# Tuning a minibinder against the endoribonuclease HigB

The target, bacterial HigB: MIISYRHKGLELYATKGDRSKLQQSHVTKIRLILTRLDAARSPEQMNQVGYAFHSLKGNLEGFYAVKVSGNWRIIFRFEGENAADVDYIDYH

The starting design, a minibinder of 65 residues: MNYKSFFSNYSLESLEKEKASTLADIRRAAAGSDDYAAYFTPDNEMYVIYLQVAELFEEKKRAAQ

A model of the two together, with the target as the first chain:
């Protein structure tokens, strides 16, 4: 289960289907990532072909990232079997 | 895989829109490929999502009667 979001646009989409705060060309991939993340019970289940799954370091120690498109990523951590603090960021 | 939990709190209107948009995404991907029919099989995760959204929409529609 996803239990919390850091990104308001992701939260609006996830809870209401409102994609107005998201880049429209990304919505297809965001749907796949979020539905799979909600079904996942561990971060390693997000290690899918084409996702570029990896762990993060520094201020984001304990977070993982998967690729949406270009430099854009969905990042998340796990609290037990639940995904938490789900965010949508641009890698520069 | 069970994706229904993600959509479980969507309104009937939001489920209808999500159903339509998921189907449109599958059709767009299939149209750009050499194997249109392969996109409408359980091997395609987006198709599995579409079917589960459609089922949830019908369940909620019945519950609202």
């Amino acid at each position: 289960m996803i239990i919390s979001y850091r990104h308001k646009g992701l939260e609006l989409y996830a809870t209401k289907g409102d994609r107005s705060k998201l880049q429209q060309s990304h919505v297809t991939k965001i749907r796949l990532i979020l539905t799979r993340l909600d079904a996942a019970r561990s971060p390693e289940q997000m290690n899918q072909v084409g996702y570029a799954f990896h762990s993060l370091k520094g201020n984001l120690e304990g977070f993982y990232a998967v690729k949406v498109s270009g430099n854009w990523r969905i990042i998340f951590r796990f609290e037990g079997e639940n995904a938490a603090d789900v965010d949508y960021i641009d890698y520069h | 895989m069970n994706y229904k939990s993600f959509f479980s709190n969507y309104s009937l209107e939001s489920l209808e829109k999500e159903k339509a948009s998921t189907l449109a995404d599958i059709r767009r991907a299939a149209a750009g490929s050499d194997d249109y029919a392969a996109y409408f099989t359980p091997d395609n995760e987006m198709y599995v999502i579409y079917l589960q959204v459609a089922e949830l929409f019908e369940e909620k529609k019945r519950a609202a009667q």

## The site

The site on HigB has two parts. One is a helical stretch from T28 to A39, where L32, L34 and T35 offer packing surface among the charged side chains of R31, R36 and D38. The other runs from Y13 to K16, at the end of a helix, and into a loop bearing G17 and R19.

The starting binder meets this surface with three helices. Helix 1 sets F6 between the two parts, and the following loop lays Y10 beside target residues 13 to 17. Helix 2 presents E18 and D25 to target R31, while helix 3 rests E45 and M46 on target L32.

Every structure and binding effect described here is a computational prediction, not a measurement. Each trial mutates the running best, initially the starting design, and is compared with it. Mutations are always in the binder.

## Trial 1: N2S, T22L and D25A

In summary, these mutations are a predicted setback. L22 packs against target R31 where threonine made a hydrogen bond, and A25 gives up both a salt bridge to R31 and a hydrogen bond to target T28. Position 2 only grazes the target either way. The lost polar contacts are a plausible cause, though no mutation is tested alone.

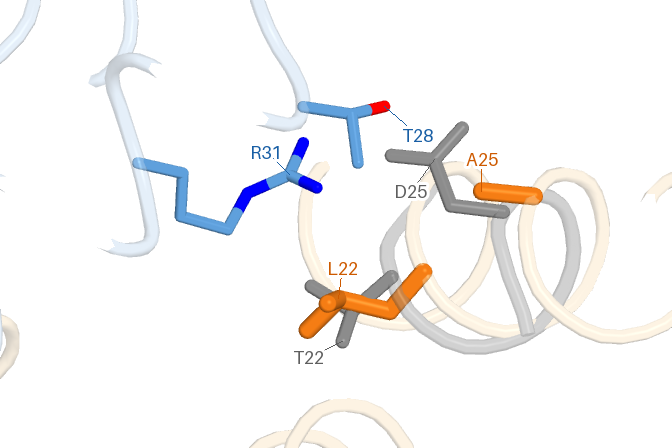
D25A and T22L beside target T28 and R31, with old side chains in gray, new ones in orange and target residues in blue. Each close-up shows one of several predicted models, with close polar atoms joined by dashes; the text follows the consensus of the predictions, so the two can differ.

## Trial 2: Y10H

With Y10H, the binder's predicted hold on the target loosens sharply. Tyrosine hydrogen-bonds to the backbone of target Y13 and lies against T15, K16 and G17. Histidine only brushes this segment, which suggests that its smaller ring cannot span the gap from the binder's loop.

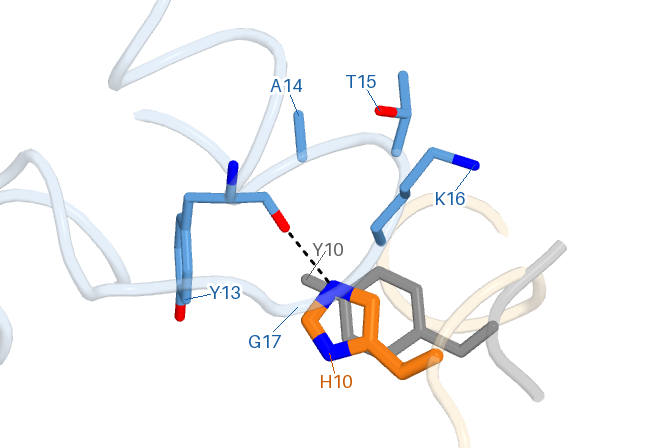
Y10H beside target residues Y13 to G17.

## Trial 3: S14W

The prediction flags S14W as a possible affinity loss. Serine's hydrogen bond to the backbone of target K16 is exchanged for packing against K16, G17 and D18. On this polar stretch, added ring surface apparently does not repay the lost bond.

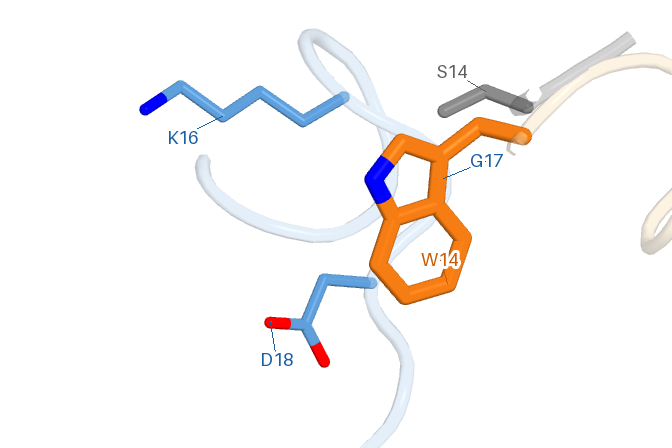
S14W beside target K16, G17 and D18.

## Trial 4: E45P

As far as predicted binding goes, E45P is beneficial. Proline keeps the packing against target L32 but forfeits a salt bridge to target R36, and binder M1 leaves target A39. The contacts do not explain the gain, although proline's restricted backbone may help set the local shape of helix 3. E45P is carried forward in the running best.

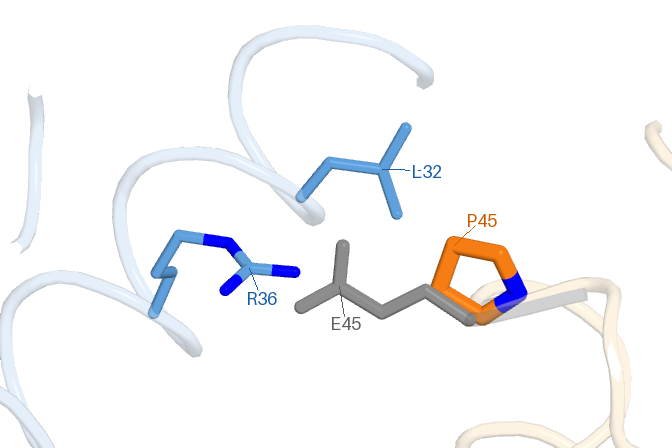
E45P beside target L32 and R36.

## Trial 5: Y10F, S14E and D25A

The computed result for this trio is a large setback. The variant has no reliable modelled placement, so only the old contacts can be read. The mutations remove the two hydroxyls that bond to the target backbone at Y13 and K16, along with a carboxylate paired with target R31. Losing all three may leave too little to orient the binder.

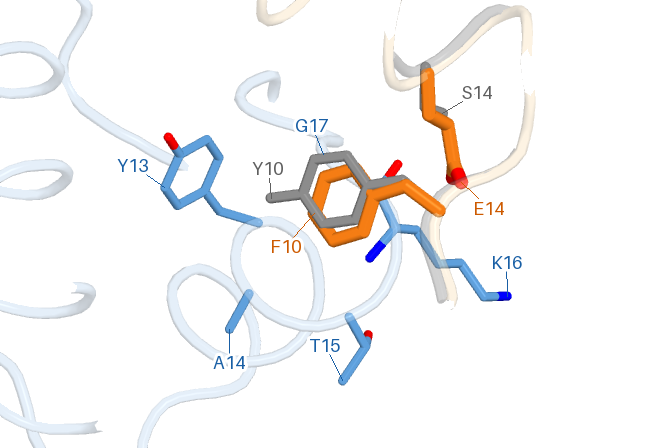
Y10F and S14E near target Y13 to G17, with the variant laid onto the earlier design's pose.

## Trial 6: Y10W, S14Q, S21R and M46Q

With these four mutations, the modelled hold on the target tightens. W10 lies against target Y13, A14 and G17 and hydrogen-bonds to the A14 backbone. Q14 retains the bond to the backbone of target K16 and adds packing there. R21 reaches the backbone of target G17, despite coming close to the like charge of target R19. Q46 replaces some of methionine's packing with hydrogen bonds to target R31 and the T28 backbone.

Elsewhere, binder Y3 gains contact with target L32, while T22 loses its bond to target R31 and I49 leaves target T35. Each new side chain bonds to the target's backbone, a likely benefit, but the credit cannot be divided. All four join the running best.

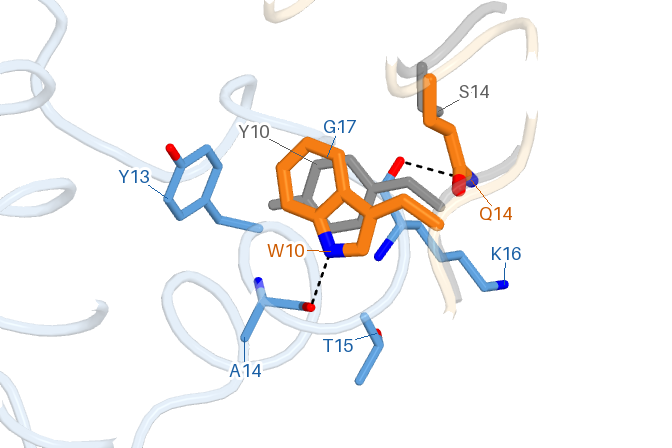
Y10W and S14Q beside target Y13 to G17.

## Trial 7: F6M, Q14F and I49V

A possible affinity loss is predicted for this set. M6 keeps most of phenylalanine's contacts but misses target Y13, F14 cannot bond to the backbone of target K16, and V49 falls short of target L32. Binder Y3 and P45 also leave L32, and R21 loses its backbone bond. A few new packing contacts elsewhere seem not to compensate.

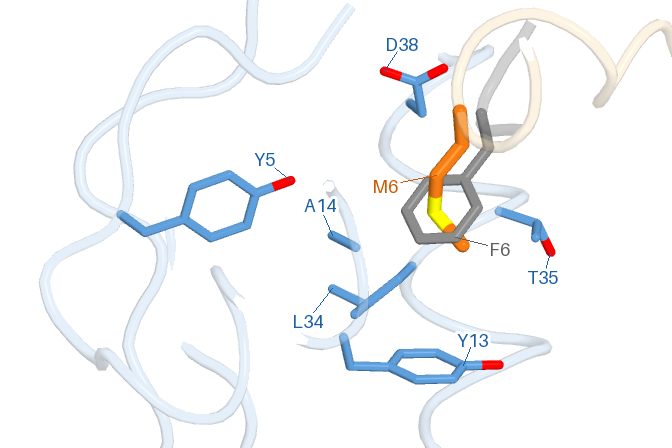
F6M among target Y5, Y13, A14, L34, T35 and D38.

## Trial 8: Y3Q, E18W and P45Q

For binding the target, these mutations are computed to be strongly detrimental, and no dependable bound arrangement emerges. In the running best, E18 hydrogen-bonds to target Y13 and pairs with target R31, linking the two parts of the site. A bulky, neutral tryptophan is unlikely to do the same, although replacing Y3 and P45, which both cover target L32, may also contribute.

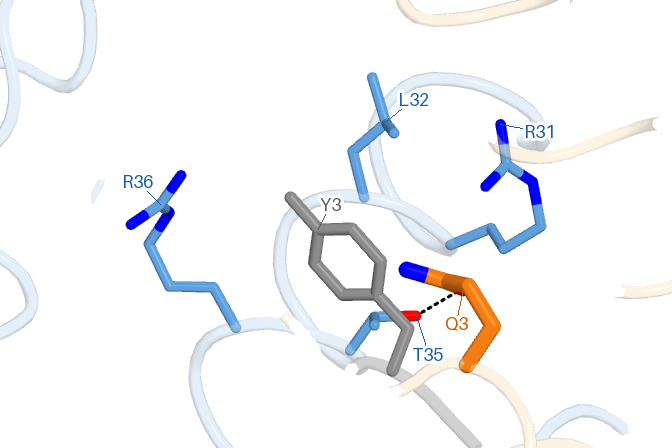
Y3Q near target R31, L32, T35 and R36.

## Trial 9: F6N, F7M and E18A

Taken together, these mutations are a major predicted setback, and the binder's position becomes uncertain. They strip helix 1 of two rings that rest on target T35 and remove the carboxylate linking target Y13 and R31. Either the lost packing or the lost polar contacts could be responsible.

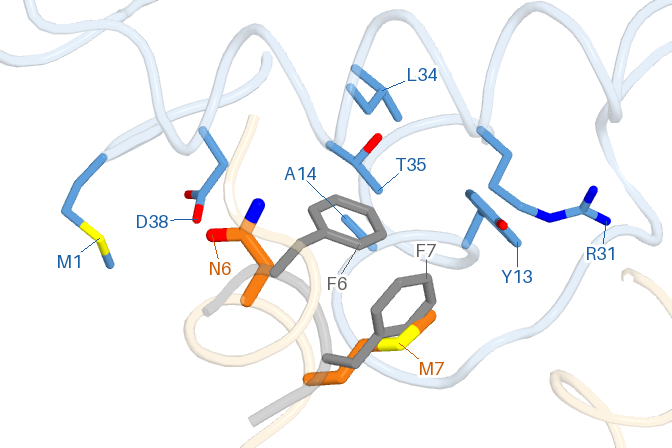
F6N and F7M near target Y13, A14, R31, L34, T35 and D38, with the variant laid onto the earlier design's pose.

## Trial 10: M1Q, W10Y, P45E and Q46M

With these changes, the binder's expected grip weakens greatly. It adopts a different pose, in which E45 pairs with target K29, M46 rests on target S25 and T28, and Y10 merely skims target L32 and T35. Three of the mutations restore starting residues, yet the starting contacts do not return with them. What a side chain touches evidently depends on the rest of the design.

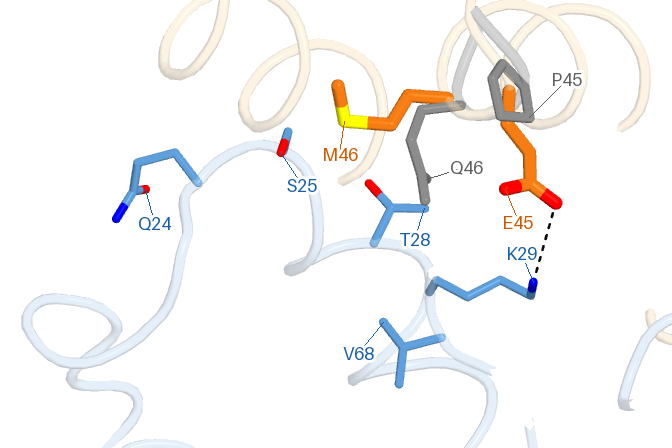
Q46M and P45E near target Q24, S25, T28, K29 and V68, with the old binder laid onto the new pose.

## Trial 11: W10V

The computation flags W10V for a possible large loss of affinity. Valine makes no lasting contact where tryptophan covered target Y13, A14 and G17. The pose shifts, and binder S5 and F6 lose their hydrogen bonds to target D38. Together with Y10H, this suggests that a large ring at position 10 both reaches the target and steadies the neighbouring helix.

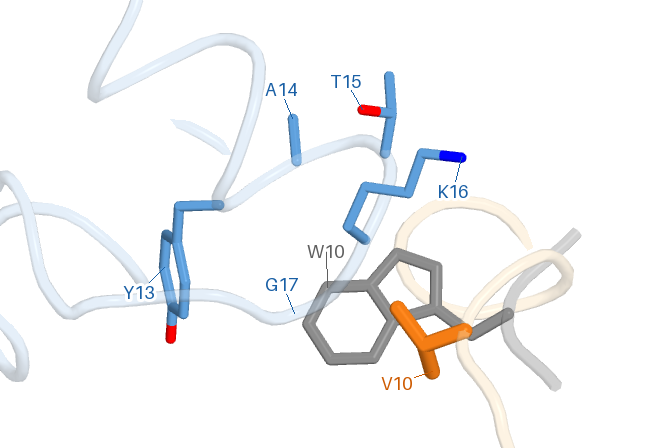
W10V beside target Y13 to G17.

## Trial 12: I49V

Where modelled binding is concerned, I49V is detrimental. Valine, one carbon smaller, still touches target R31 but no longer L32, and binder Q46 loses its hydrogen bond to R31. New contacts from Y3 to target R36 and from F7 to R31 apparently do not replace what isoleucine's reach provides.

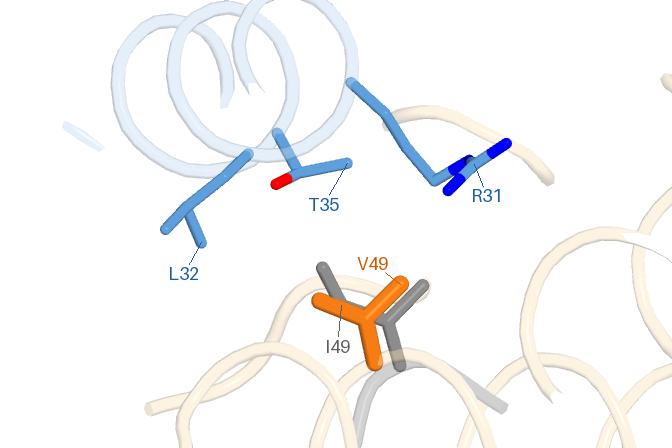
I49V beside target R31, L32 and T35.

## Trial 13: S5N, F6Y, Q14R and D25A

In summary, this set is a severe predicted setback, with no trustworthy model of the complex. It alters both binder residues that bond to target D38, puts a positive charge where Q14 met target K16, and removes an acidic partner of target R31. Any of these could matter, so the tolerance of position 6 for tyrosine remains unresolved.

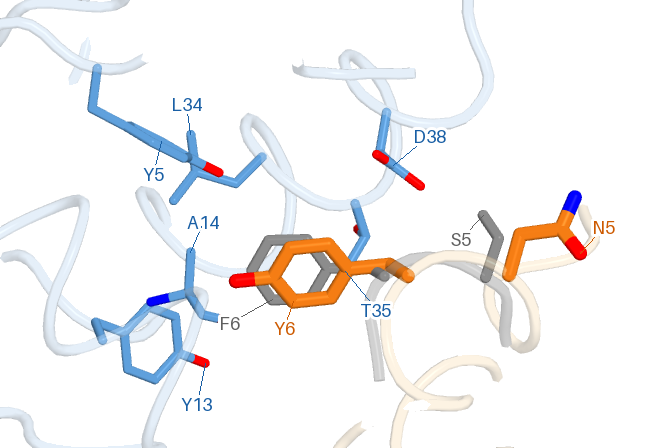
F6Y and S5N near target Y5, Y13, A14, L34, T35 and D38, with the variant laid onto the earlier design's pose.

## Trial 14: Y3E, Q14Y and E18L

With this trio, the computed hold loosens drastically, and the binder cannot be placed with confidence. Leucine is close to glutamate in size but can neither hydrogen-bond to target Y13 nor pair with target R31. E3 also puts a charge where a ring covered target L32 and T35, and Y14 removes the amide that bonded to target K16, so several causes are plausible.

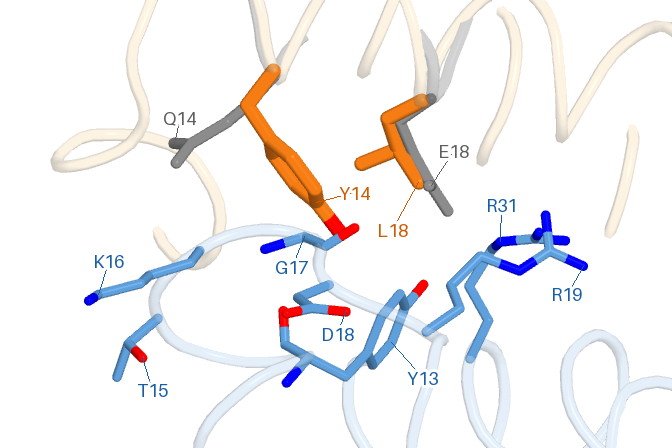
Q14Y and E18L near target Y13, T15 to R19 and R31, with the variant laid onto the earlier design's pose.

## Trial 15: I49E

For I49E, the prediction signals a possible steep drop in affinity. Glutamate still lies against target R31 and L32 and even adds a salt bridge to R31. However, binder Q46 loses both hydrogen bonds and P45 leaves L32. With E18 and D25 already serving R31, a third carboxylate probably gains too little to repay shedding its water and disturbing its neighbours.

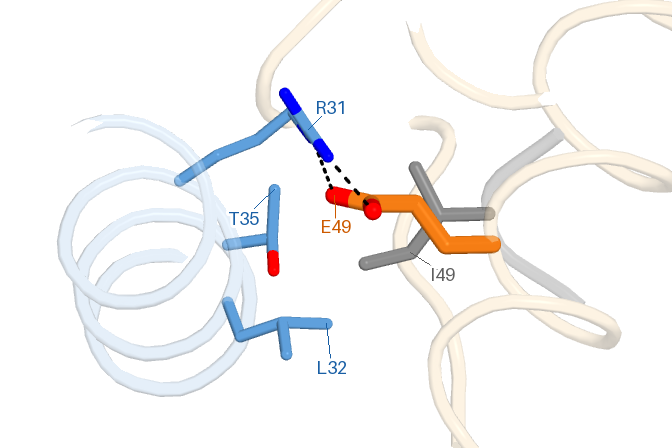
I49E beside target R31, L32 and T35.

## Trial 16: F6H, W10V, D25Y and P45I

As far as expected binding goes, these mutations are highly detrimental and leave no credible pose. W10V, already costly alone, may be explanation enough. The set also makes position 6 more polar and removes a salt bridge to target R31, but those effects cannot be separated.

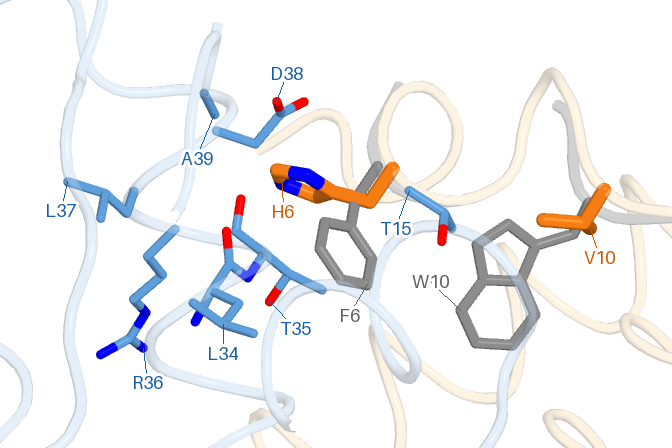
F6H and W10V near target T15 and L34 to A39, with the variant laid onto the earlier design's pose.

## Trial 17: Y3F, T22I and D25E

The computed result for these mutations is an improvement. E25, one methylene longer than aspartate, keeps its bonds to target T28 and R31 and adds a salt bridge to target R19. That may also ease the repulsion between R19 and binder R21. I22 packs against R31, which threonine had only grazed, and binder F7 joins it there. F3 stays on target T35 and trades contact with L32 for R36.

Fuller engagement of the target's arginines is a reasonable explanation, though no mutation is isolated. All three are carried into the running best.

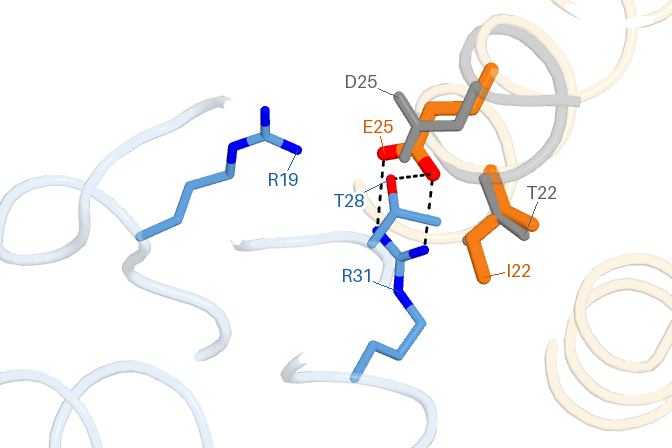
D25E and T22I beside target R19, T28 and R31.

## Trial 18: F6M, Q46M and I49V

With these three changes, the predicted hold on HigB slackens. M6 again misses target Y13, M46 lacks glutamine's bonds to target T28 and R31, and V49 loses target L32. Binder W10 gains some packing, but R21 loses its backbone bond and P45 leaves L32. Because I49V is unfavourable alone, the cost of the two methionines is uncertain.

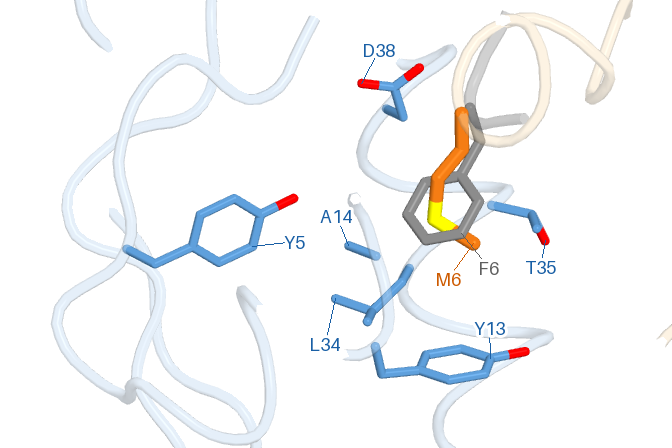
F6M among target Y5, Y13, A14, L34, T35 and D38.

## Trial 19: F3I, E25S and Q46M

The modelling flags this set for a possible large affinity loss. S25 keeps a hydrogen bond to target T28 but loses the salt bridges to R19 and R31. M46 gives up a further bond to R31, and I3 no longer reaches target R36. Depriving the arginines of partners is a likely cause, and the running best stands.

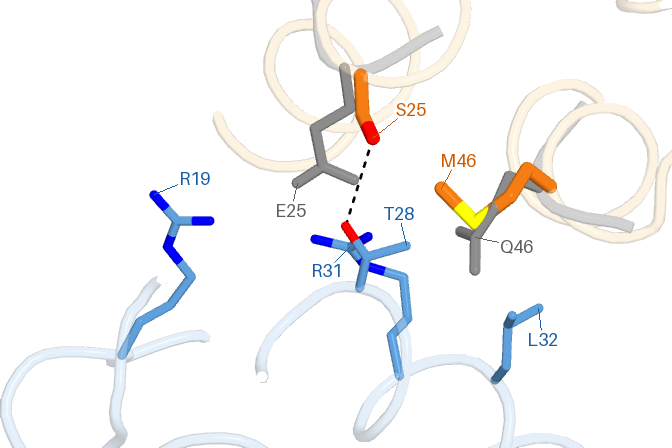
Q46M and E25S beside target R19, T28, R31 and L32.

## The overall best design

The best design is the one from trial 17: MNFKSFFSNWSLEQLEKEKARILAEIRRAAAGSDDYAAYFTPDNPQYVIYLQVAELFEEKKRAAQ

It carries Y3F, Y10W, S14Q, S21R, T22I, D25E, E45P and M46Q. Its predicted binding is far better than that of the starting design, and its interface is modelled with confidence.

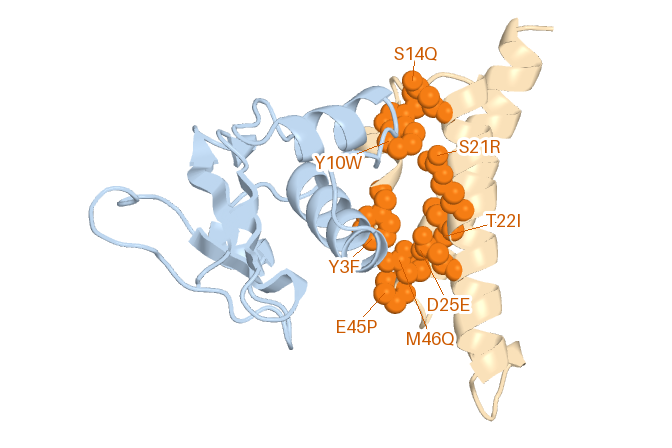
The whole final complex, with the target in pale blue, the binder in pale orange and the side chains that differ from the start as orange spheres.

## What HigB wants from a binder

Along target Y13 to G17, the predictions favor a large aromatic residue at binder position 10 that can also hydrogen-bond to the backbone, as tryptophan does. Polar side chains, Q14 and R21 in the best design, bond to the same stretch of backbone. Around target T35, they favor aromatic rings at binder positions 3, 6 and 7, with F6 reaching across to target Y13 and S5 bonding to target D38.

Around target R31, the favored arrangement combines charge with packing. Binder E18 and E25 supply salt bridges and also reach target Y13 and R19, respectively, while Q46 adds hydrogen bonds. F7, I22 and I49 provide nonpolar contact with the arginine, and P45 and I49 cover the adjacent target L32.

The clearest things to avoid come from single mutations: histidine or valine at position 10, tryptophan at 14, and valine or glutamate at 49. The predictions also disfavor every variant lacking F6 or an acid at 18 or 25, although those changes always come with others. A salt bridge alone is no guarantee of better predicted binding, since at both 45 and 49 a nonpolar residue fares better than a glutamate that forms one.